# Tuning a nanobody against a DUF2849 domain-containing protein

The surface this nanobody started out covering combined a helix face, a short strand with an acidic loop leading into it, and an arginine from another helix. The target was a DUF2849 domain-containing protein from Chelatococcaceae, and the binder reached it through CDR3.

Target sequence: MKRAAKGLSLQVVTANALVTGSVVFLTASGTWSRDIAHAQVAEDAATAEASLVCANRDVERDVVVEPYLIDVRREGAAVRPVLMRERIRAQGGPTIRENRTLVHAST

Starting nanobody: EVQLVESGGGLVQPGGSLRLSCAASGRTDSIYSMAWFRQAPGQEREFVAGINWRTGITLYADSVRGRFTNSRDNSKNTLYLQMNSLRAEDTAVYYCAADTRRRLKPSTRPEGYDYWGQGTLVTVSS

Computed backbone of the complex, before any changes:
């Protein structure tokens, strides 16, 4: 939950890709990117909720799992999660079994 | 931080009922959803029931639908699981879990929960 540290609530949707397990972020075009810089940044609650609804449709299509909203801030041109756990995730921190075992799977 | 304490487990005959409680304390304003999981010996933890704490949307595992009812008391930050028509296969340690991520639907996976209680044992035996 975002604290009331700034008046403006900036949020993105994150999830894990179903096939690869990679940490991904929902883009404005409705695709998923491993780079948070490509994420659609929702600048109000209505846009954030709409993004979460769209993400849940992609759960039903077996594209991603476990989507949720995270609070972010803009730092220059960068998009930075407020919470440390989410910053680690966005920087490509460890994801369970995703990156090493899939090199030969032609994903 | 969030602490969760389960209570209400015990020994009950098939067909009987129990009511489990999960009291949340600490930063409870950060909780977005709560759930019950259970684990029988030699099995993985399995989802039983979950509730979005903000909207009240509740999900049930198919194996318990119609027999178990999730409910909450927001004034006490307490989640309840009313278990009716208990069967031997309901024997397990029941765990309460809480998640602070803003999801539309409660997660049905253990990895979707940040905080866990120590569990309360339910034994259904004649």
């Amino acid at each position: 939950m975002k604290r009331a540290a700034k008046g403006l609530s900036l949020q993105v949707v994150t999830a894990n890709a179903l096939v690869t397990g990679s940490v991904v972020f929902l883009t404005a075009s409705g695709t998923w990117s491993r780079d948070i810089a490509h994420a659609q940044v929702a600048e109000d609650a209505a846009t954030a909720e709409a993004s979460l609804v769209c993400a849940n449709r992609d759960v039903e299509r077996d594209v991603v799992v476990e989507p949720y909203l995270i609070d972010v801030r803009r730092e220059g041109a960068a998009v930075r999660p407020v919470l440390m756990r989410e910053r680690i995730r966005a920087q490509g921190g460890p994801t369970i079994r995703e990156n090493r075992t899939l090199v030969h799977a032609s994903t | 931080e969030v602490q969760l304490v389960e209570s209400g487990g015990g020994l009950v005959q098939p067909g009987g009922s129990l009511r489990l409680s999960c009291a949340a304390s600490g930063r409870t304003d950060s909780i977005y959803s709560m759930a019950w999981f259970r684990q029988a010996p030699g099995q993985e933890r399995e989802f039983v029931a979950g509730i979005n704490w903000r909207t009240g949307i509740t999900l049930y595992a198919d194996s318990v639908r119609g027999r178990f009812t999730n409910s909450r008391d927001n004034s006490k930050n307490t989640l309840y699981l009313q278990m009716n028509s208990l069967r031997a296969e309901d024997t397990a340690v029941y765990y309460c879990a809480a998640d602070t991520r803003r999801r539309l639907k409660p997660s049905t996976r253990p990895e979707g929960y940040d905080y866990w209680g120590q569990g309360t044992l339910v034994t259904v035996s004649s």

Nothing was measured in the lab, so all structures and binding effects are computed predictions. Numbering is sequential along each chain, with no antibody scheme. Every substitution was in the binder, and each round was compared with the working design, meaning the best so far.

## Round 1: R103Y

Binder Arg103 lay against target Glu66 and Tyr68, forming a salt bridge and a backbone hydrogen bond with Glu66. The variant was predicted to perform like the working design. Tyrosine kept the packing but lost both polar links, and binder Arg109 left Glu66. Aromatic packing may have compensated.

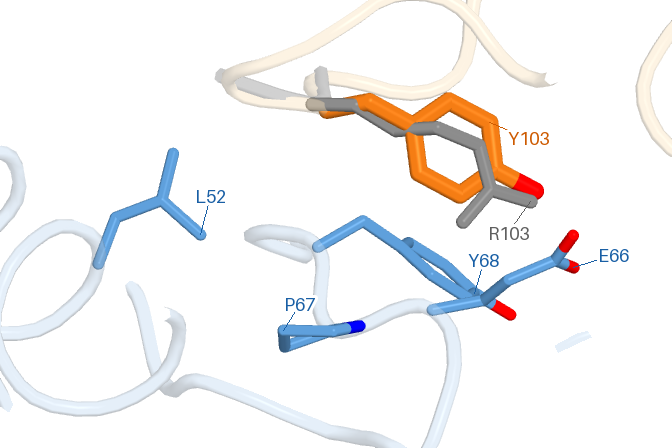
R103Y near target Leu52, Glu66, Pro67 and Tyr68, with the old side chain gray, the new one orange and target residues blue. These views use one predicted model apiece and draw its polar contacts as dashes; a bond that most other predictions lack is treated as absent in the text.

## Round 2: L104F

Binder Leu104 rested on target Leu52 and Asn56. The modelled complex with L104F was likely no tighter or looser. Phenylalanine touched the same helix residues, and binder Arg54 gained a salt bridge to target Glu49. The site apparently accepted a larger hydrophobe without rewarding it.

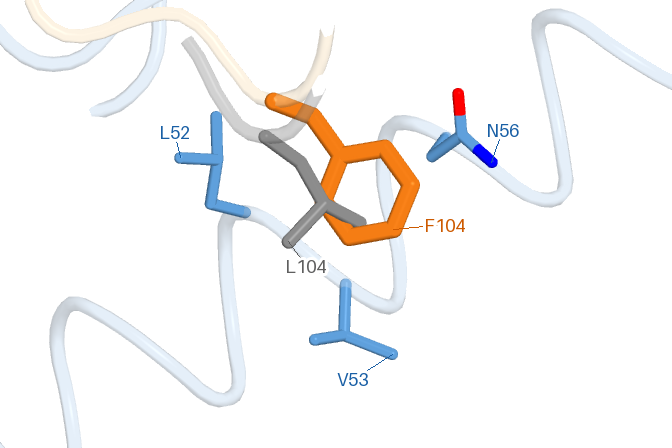
L104F beside target Leu52, Val53 and Asn56.

## Round 3: R102I/T108E

Binder Arg102 packed on target Leu69, hydrogen-bonded to it backbone to backbone, and formed a salt bridge with Asp71. Binder Thr108 grazed target Glu66. With both substitutions, predicted engagement was as good as before. The pose shifted and the salt bridge went, but Ile102 kept both Leu69 contacts, suggesting the charge was dispensable. Glu108 stayed marginal.

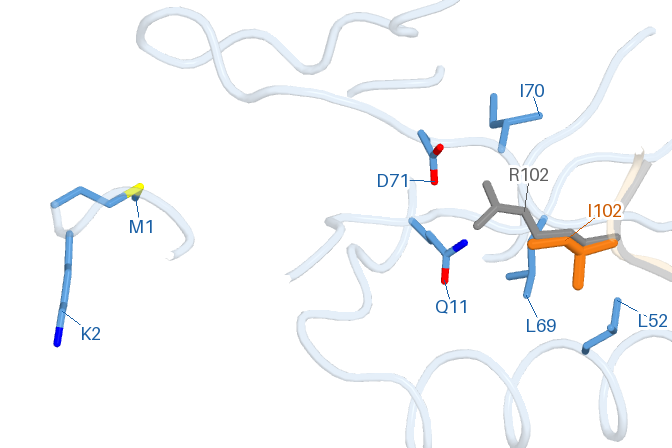
R102I among target residues including Gln11, Leu69 and Asp71.

## Round 4: G112S

Binder Gly112 only brushed target Glu66. For predicted binding, G112S was beneficial, and it entered the working design. Serine hydrogen-bonded to Glu66, while binder Thr100 gained a hydrogen bond to target Arg85. A small hydroxyl suits a nearby carboxylate, and replacing glycine may also have steadied the loop.

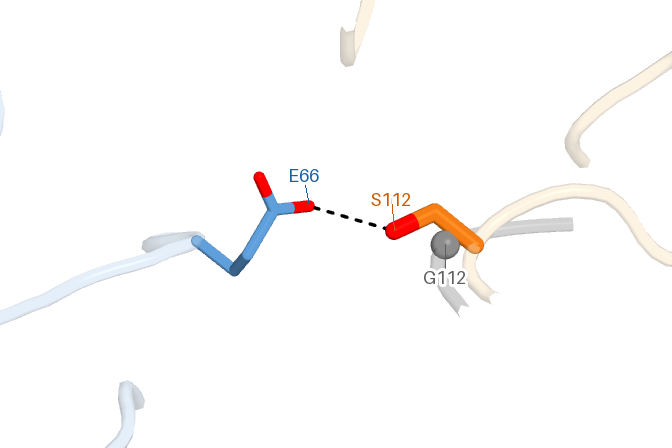
G112S next to target Glu66.

## Round 5: R54Y/R102L

Binder Arg54 had no steady contact, while Arg102 held target Leu69 and Asp71. This variant was expected to bind far less tightly. The pose shifted, Tyr54 found no partner, and Leu102 kept only the Leu69 contacts. Losing the Asp71 bridge had been tolerated in round 3, so the contacts did not explain the drop.

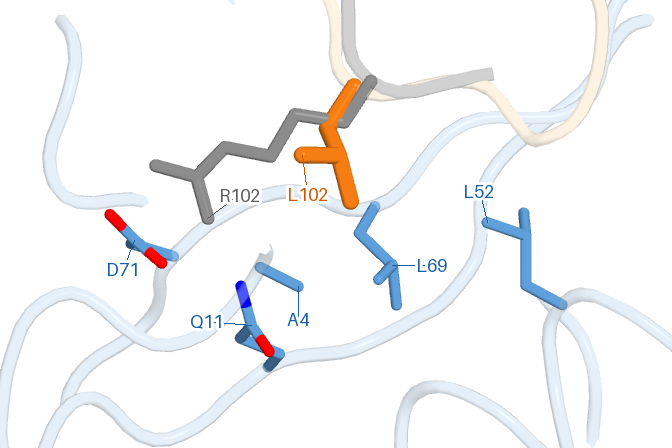
R102L near target Ala4, Gln11, Leu52, Leu69 and Asp71.

## Round 6: R101F/R109Y

Binder Arg101 leaned on target Tyr68, close to the like-charged Arg85, and binder Arg109 lay against target Glu66. The pair was predicted to underperform the working design badly. No reliable pose emerged, so neither contacts nor blame could be assigned.

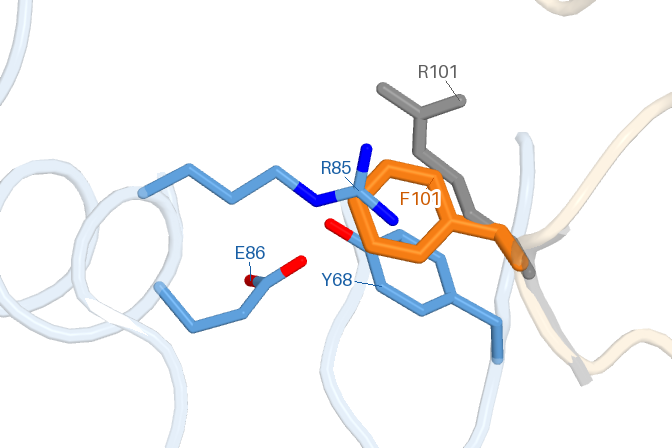
R101F laid onto the earlier pose, with target Tyr68, Arg85 and Glu86.

## Round 7: R101I

This substitution changed only binder Arg101, the neighbor of target Tyr68 and Arg85. The modelled complex was likely much looser. Isoleucine still touched Tyr68, but the binder lost Thr100's hydrogen bond to Arg85 and Arg103's packing on target Glu66. Arginine's long, flexible side chain perhaps supported the loop, outweighing any charge repulsion.

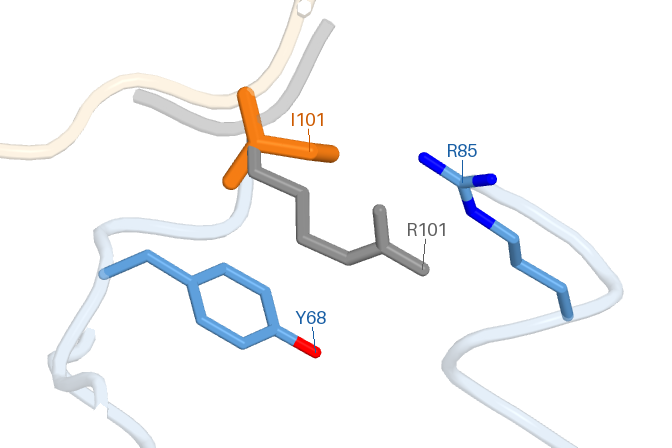
R101I with target Tyr68 and Arg85.

## Round 8: R109F

Binder Arg109 packed against target Glu66. With phenylalanine there, the target was predicted to be engaged equally well. The ring preserved that packing, so charge seemed unnecessary here. This pointed toward R101F as the trouble in round 6, though R109Y was never tried alone.

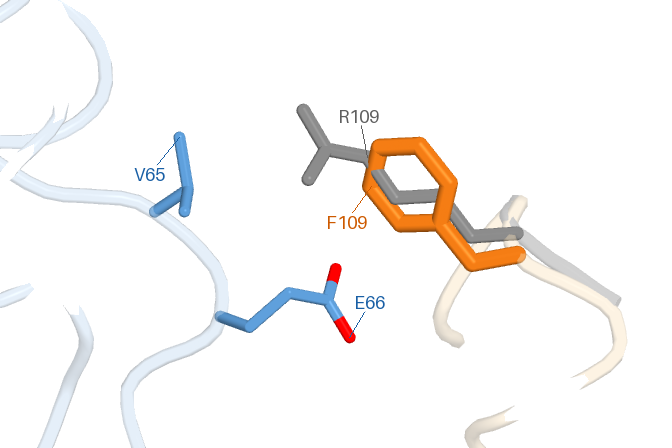
R109F beside target Val65 and Glu66.

## Round 9: S107L/D114E

Binder Ser107 hydrogen-bonded to target Glu66, and binder Asp114 formed a salt bridge with target Arg85. Together, the substitutions were strongly detrimental to predicted binding, and the complex could not be modelled with confidence. Leucine has no hydroxyl and glutamate reaches farther than aspartate, so either could have disturbed a polar anchor.

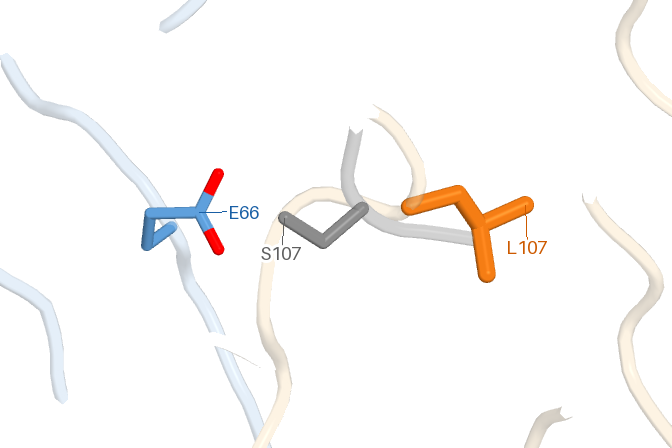
S107L laid onto the earlier pose, next to target Glu66.

## Round 10: R102I/E111Y

Binder Arg102 still contacted target Leu69 and Asp71, whereas binder Glu111 had no stable partner. The variant was expected to bind more tightly and became the working design.

Tyr111 packed on target Glu66 and Ile96, and Ile102 kept Leu69 while giving up Asp71. Binder Arg54 bridged to target Glu49, and binder Arg103 stopped packing on Glu66. Trading a negative charge for a ring beside an acidic loop plausibly helped, but E111Y was not isolated.

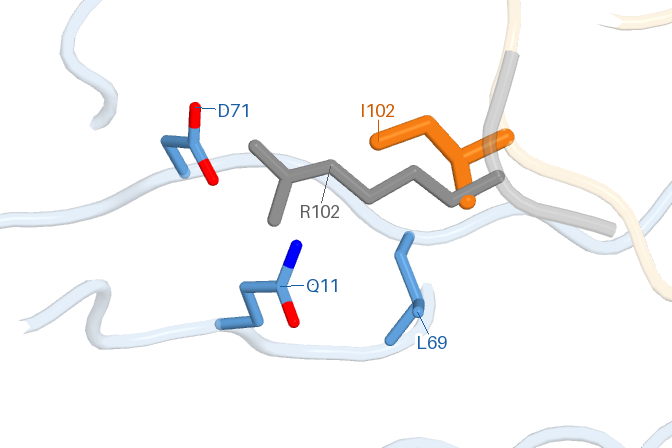
R102I near target Gln11, Leu69 and Asp71.

## Round 11: S107T

Binder Ser107 donated a hydrogen bond to target Glu66. The threonine variant was predicted to match the working design. Its hydroxyl kept that bond, which probably explains the tolerance, although binder Lys105 lost its salt bridge to target Glu60.

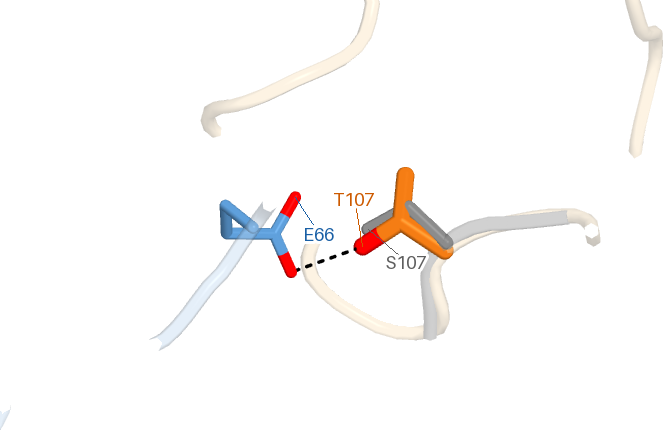
S107T beside target Glu66.

## Round 12: T58S/T108I

Neither binder Thr58, in CDR2, nor Thr108 touched the target consistently. The modelled complex with both substitutions was likely tighter, so they were carried forward.

The pose shifted, bringing in the target's C-terminal tail. Binder Ser58 grazed target Ser106 and Thr107, and binder Ile108 brushed target Glu66, Val103 and Ala105. Firmer contacts arose elsewhere: binder Phe47 and Leu59 packed on target Ala105 and Thr107 respectively, and binder Arg65 hydrogen-bonded to target Ser106. The gain probably came from this wider interface, with neither substitution separately creditable.

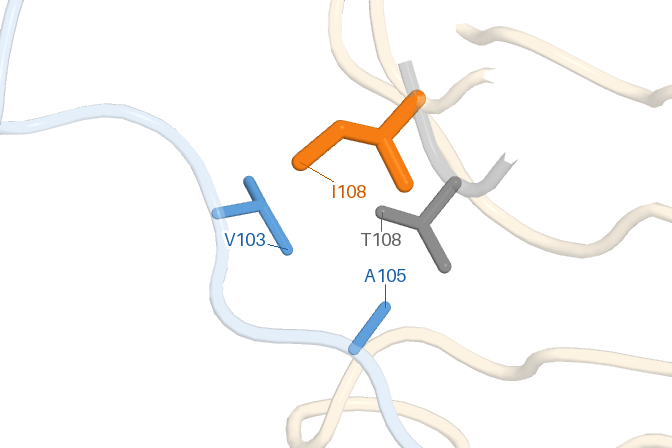
T108I near target Val103 and Ala105.

## Round 13: I102F/L104T

Binder Ile102 held target Leu69, and binder Leu104 covered target Leu52, Val53 and Asn56. With this pair, predicted engagement was far worse.

Phe102 kept Leu69 and added Leu52, but Thr104 offered only a hydrogen bond to Asn56. Binder Arg101 gained packing on target Arg85, while binder Lys105 lost target Glu60. Reduced hydrophobic cover on the helix was a plausible cause, though Phe102 could also have contributed.

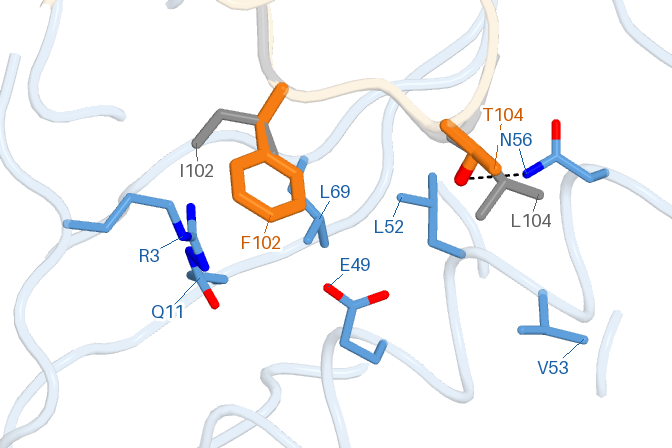
I102F/L104T among target residues including Leu52, Val53, Asn56 and Leu69.

## Round 14: S30R

Binder Ser30, in CDR1, made no lasting target contact. S30R was neutral for predicted binding. Arginine found no steady partner either, consistent with a position outside the interface.

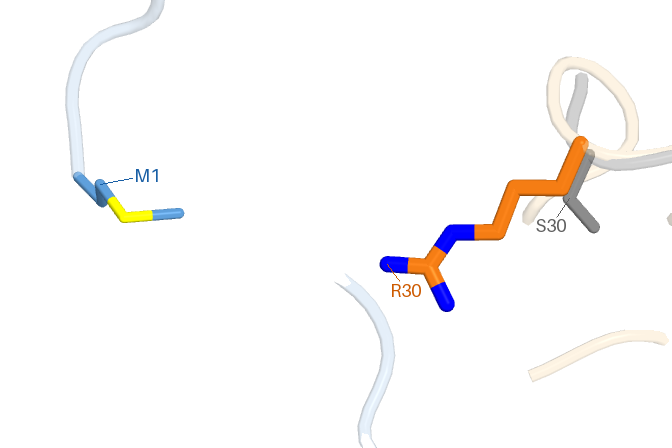
S30R with target Met1.

## Round 15: T28P/D114L

Binder Thr28 had no steady contact, while Asp114 paired with target Arg85. The variant was expected to bind less tightly. Pro28 only grazed target Lys2, and Leu114 hardly reached Arg85, although binder Arg109 gained packing on target Glu98. The lost salt bridge was the likeliest cause, but proline's effect was not separated.

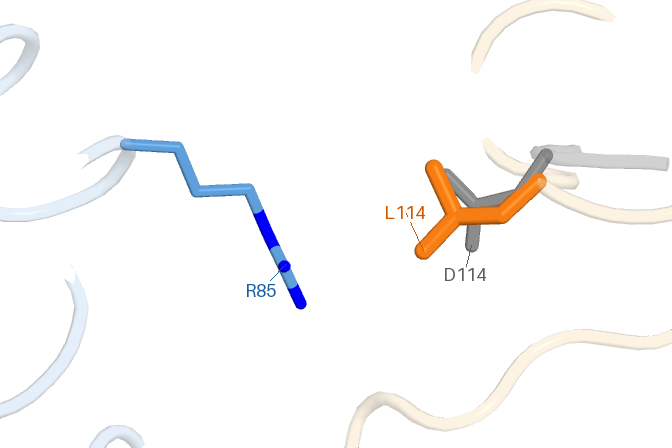
D114L beside target Arg85.

## Round 16: Y32E

Binder Tyr32 lightly touched target Arg3. Y32E was predicted to underperform the working design. Glutamate made no steady contact despite the opposite charge on Arg3. So small a contact loss hardly explained the result, and the ring may instead have supported the binder's own loops.

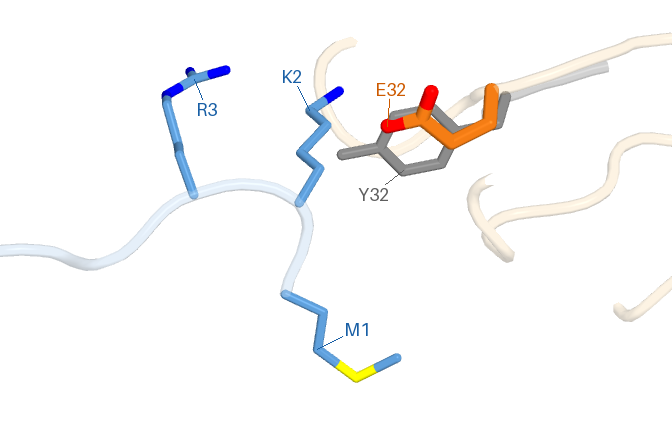
Y32E near target Met1, Lys2 and Arg3.

## What this target wants

The best design came from round 12 and carried T58S/R102I/T108I/E111Y/G112S. It was predicted to bind far better than the starting nanobody, with a confidently modelled interface.

Final nanobody: EVQLVESGGGLVQPGGSLRLSCAASGRTDSIYSMAWFRQAPGQEREFVAGINWRTGISLYADSVRGRFTNSRDNSKNTLYLQMNSLRAEDTAVYYCAADTRIRLKPSIRPYSYDYWGQGTLVTVSS

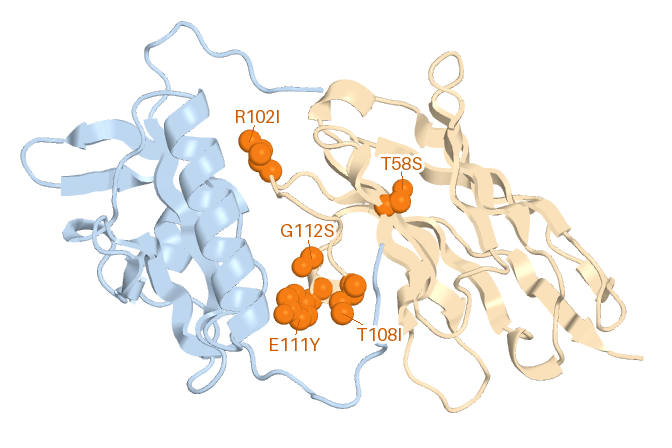
The final complex, with the target pale blue, the binder pale orange and side chains differing from the start as orange spheres.

The predictions favored surrounding target Glu66 with hydrogen-bond donors and packing partners. In the binder, that meant serine or threonine at 107, serine at 112, and tyrosine at 111, which also reached target Ile96 and Glu98. Binder Arg103 and Arg109 both bridged to Glu66 in the final model, though each had earlier tolerated an aromatic replacement.

Along the target's strand and helix, the predictions favored binder Arg101 on Tyr68, Ile102 pairing its backbone with Leu69, and leucine or phenylalanine at 104 over Leu52. Binder Asp114 complemented target Arg85. The target's tail, His104 to Thr107, added a second patch against the binder's CDR2 and framework, including backbone hydrogen bonds from Tyr60 and Asp62.

The clearest substitutions to avoid were R101I and Y32E, each unfavorable alone in the predictions. Replacing Asp114 or Arg54, removing the hydroxyl at 107, putting leucine or phenylalanine at 102, and placing threonine at 104 also looked risky, but that evidence came only from paired substitutions.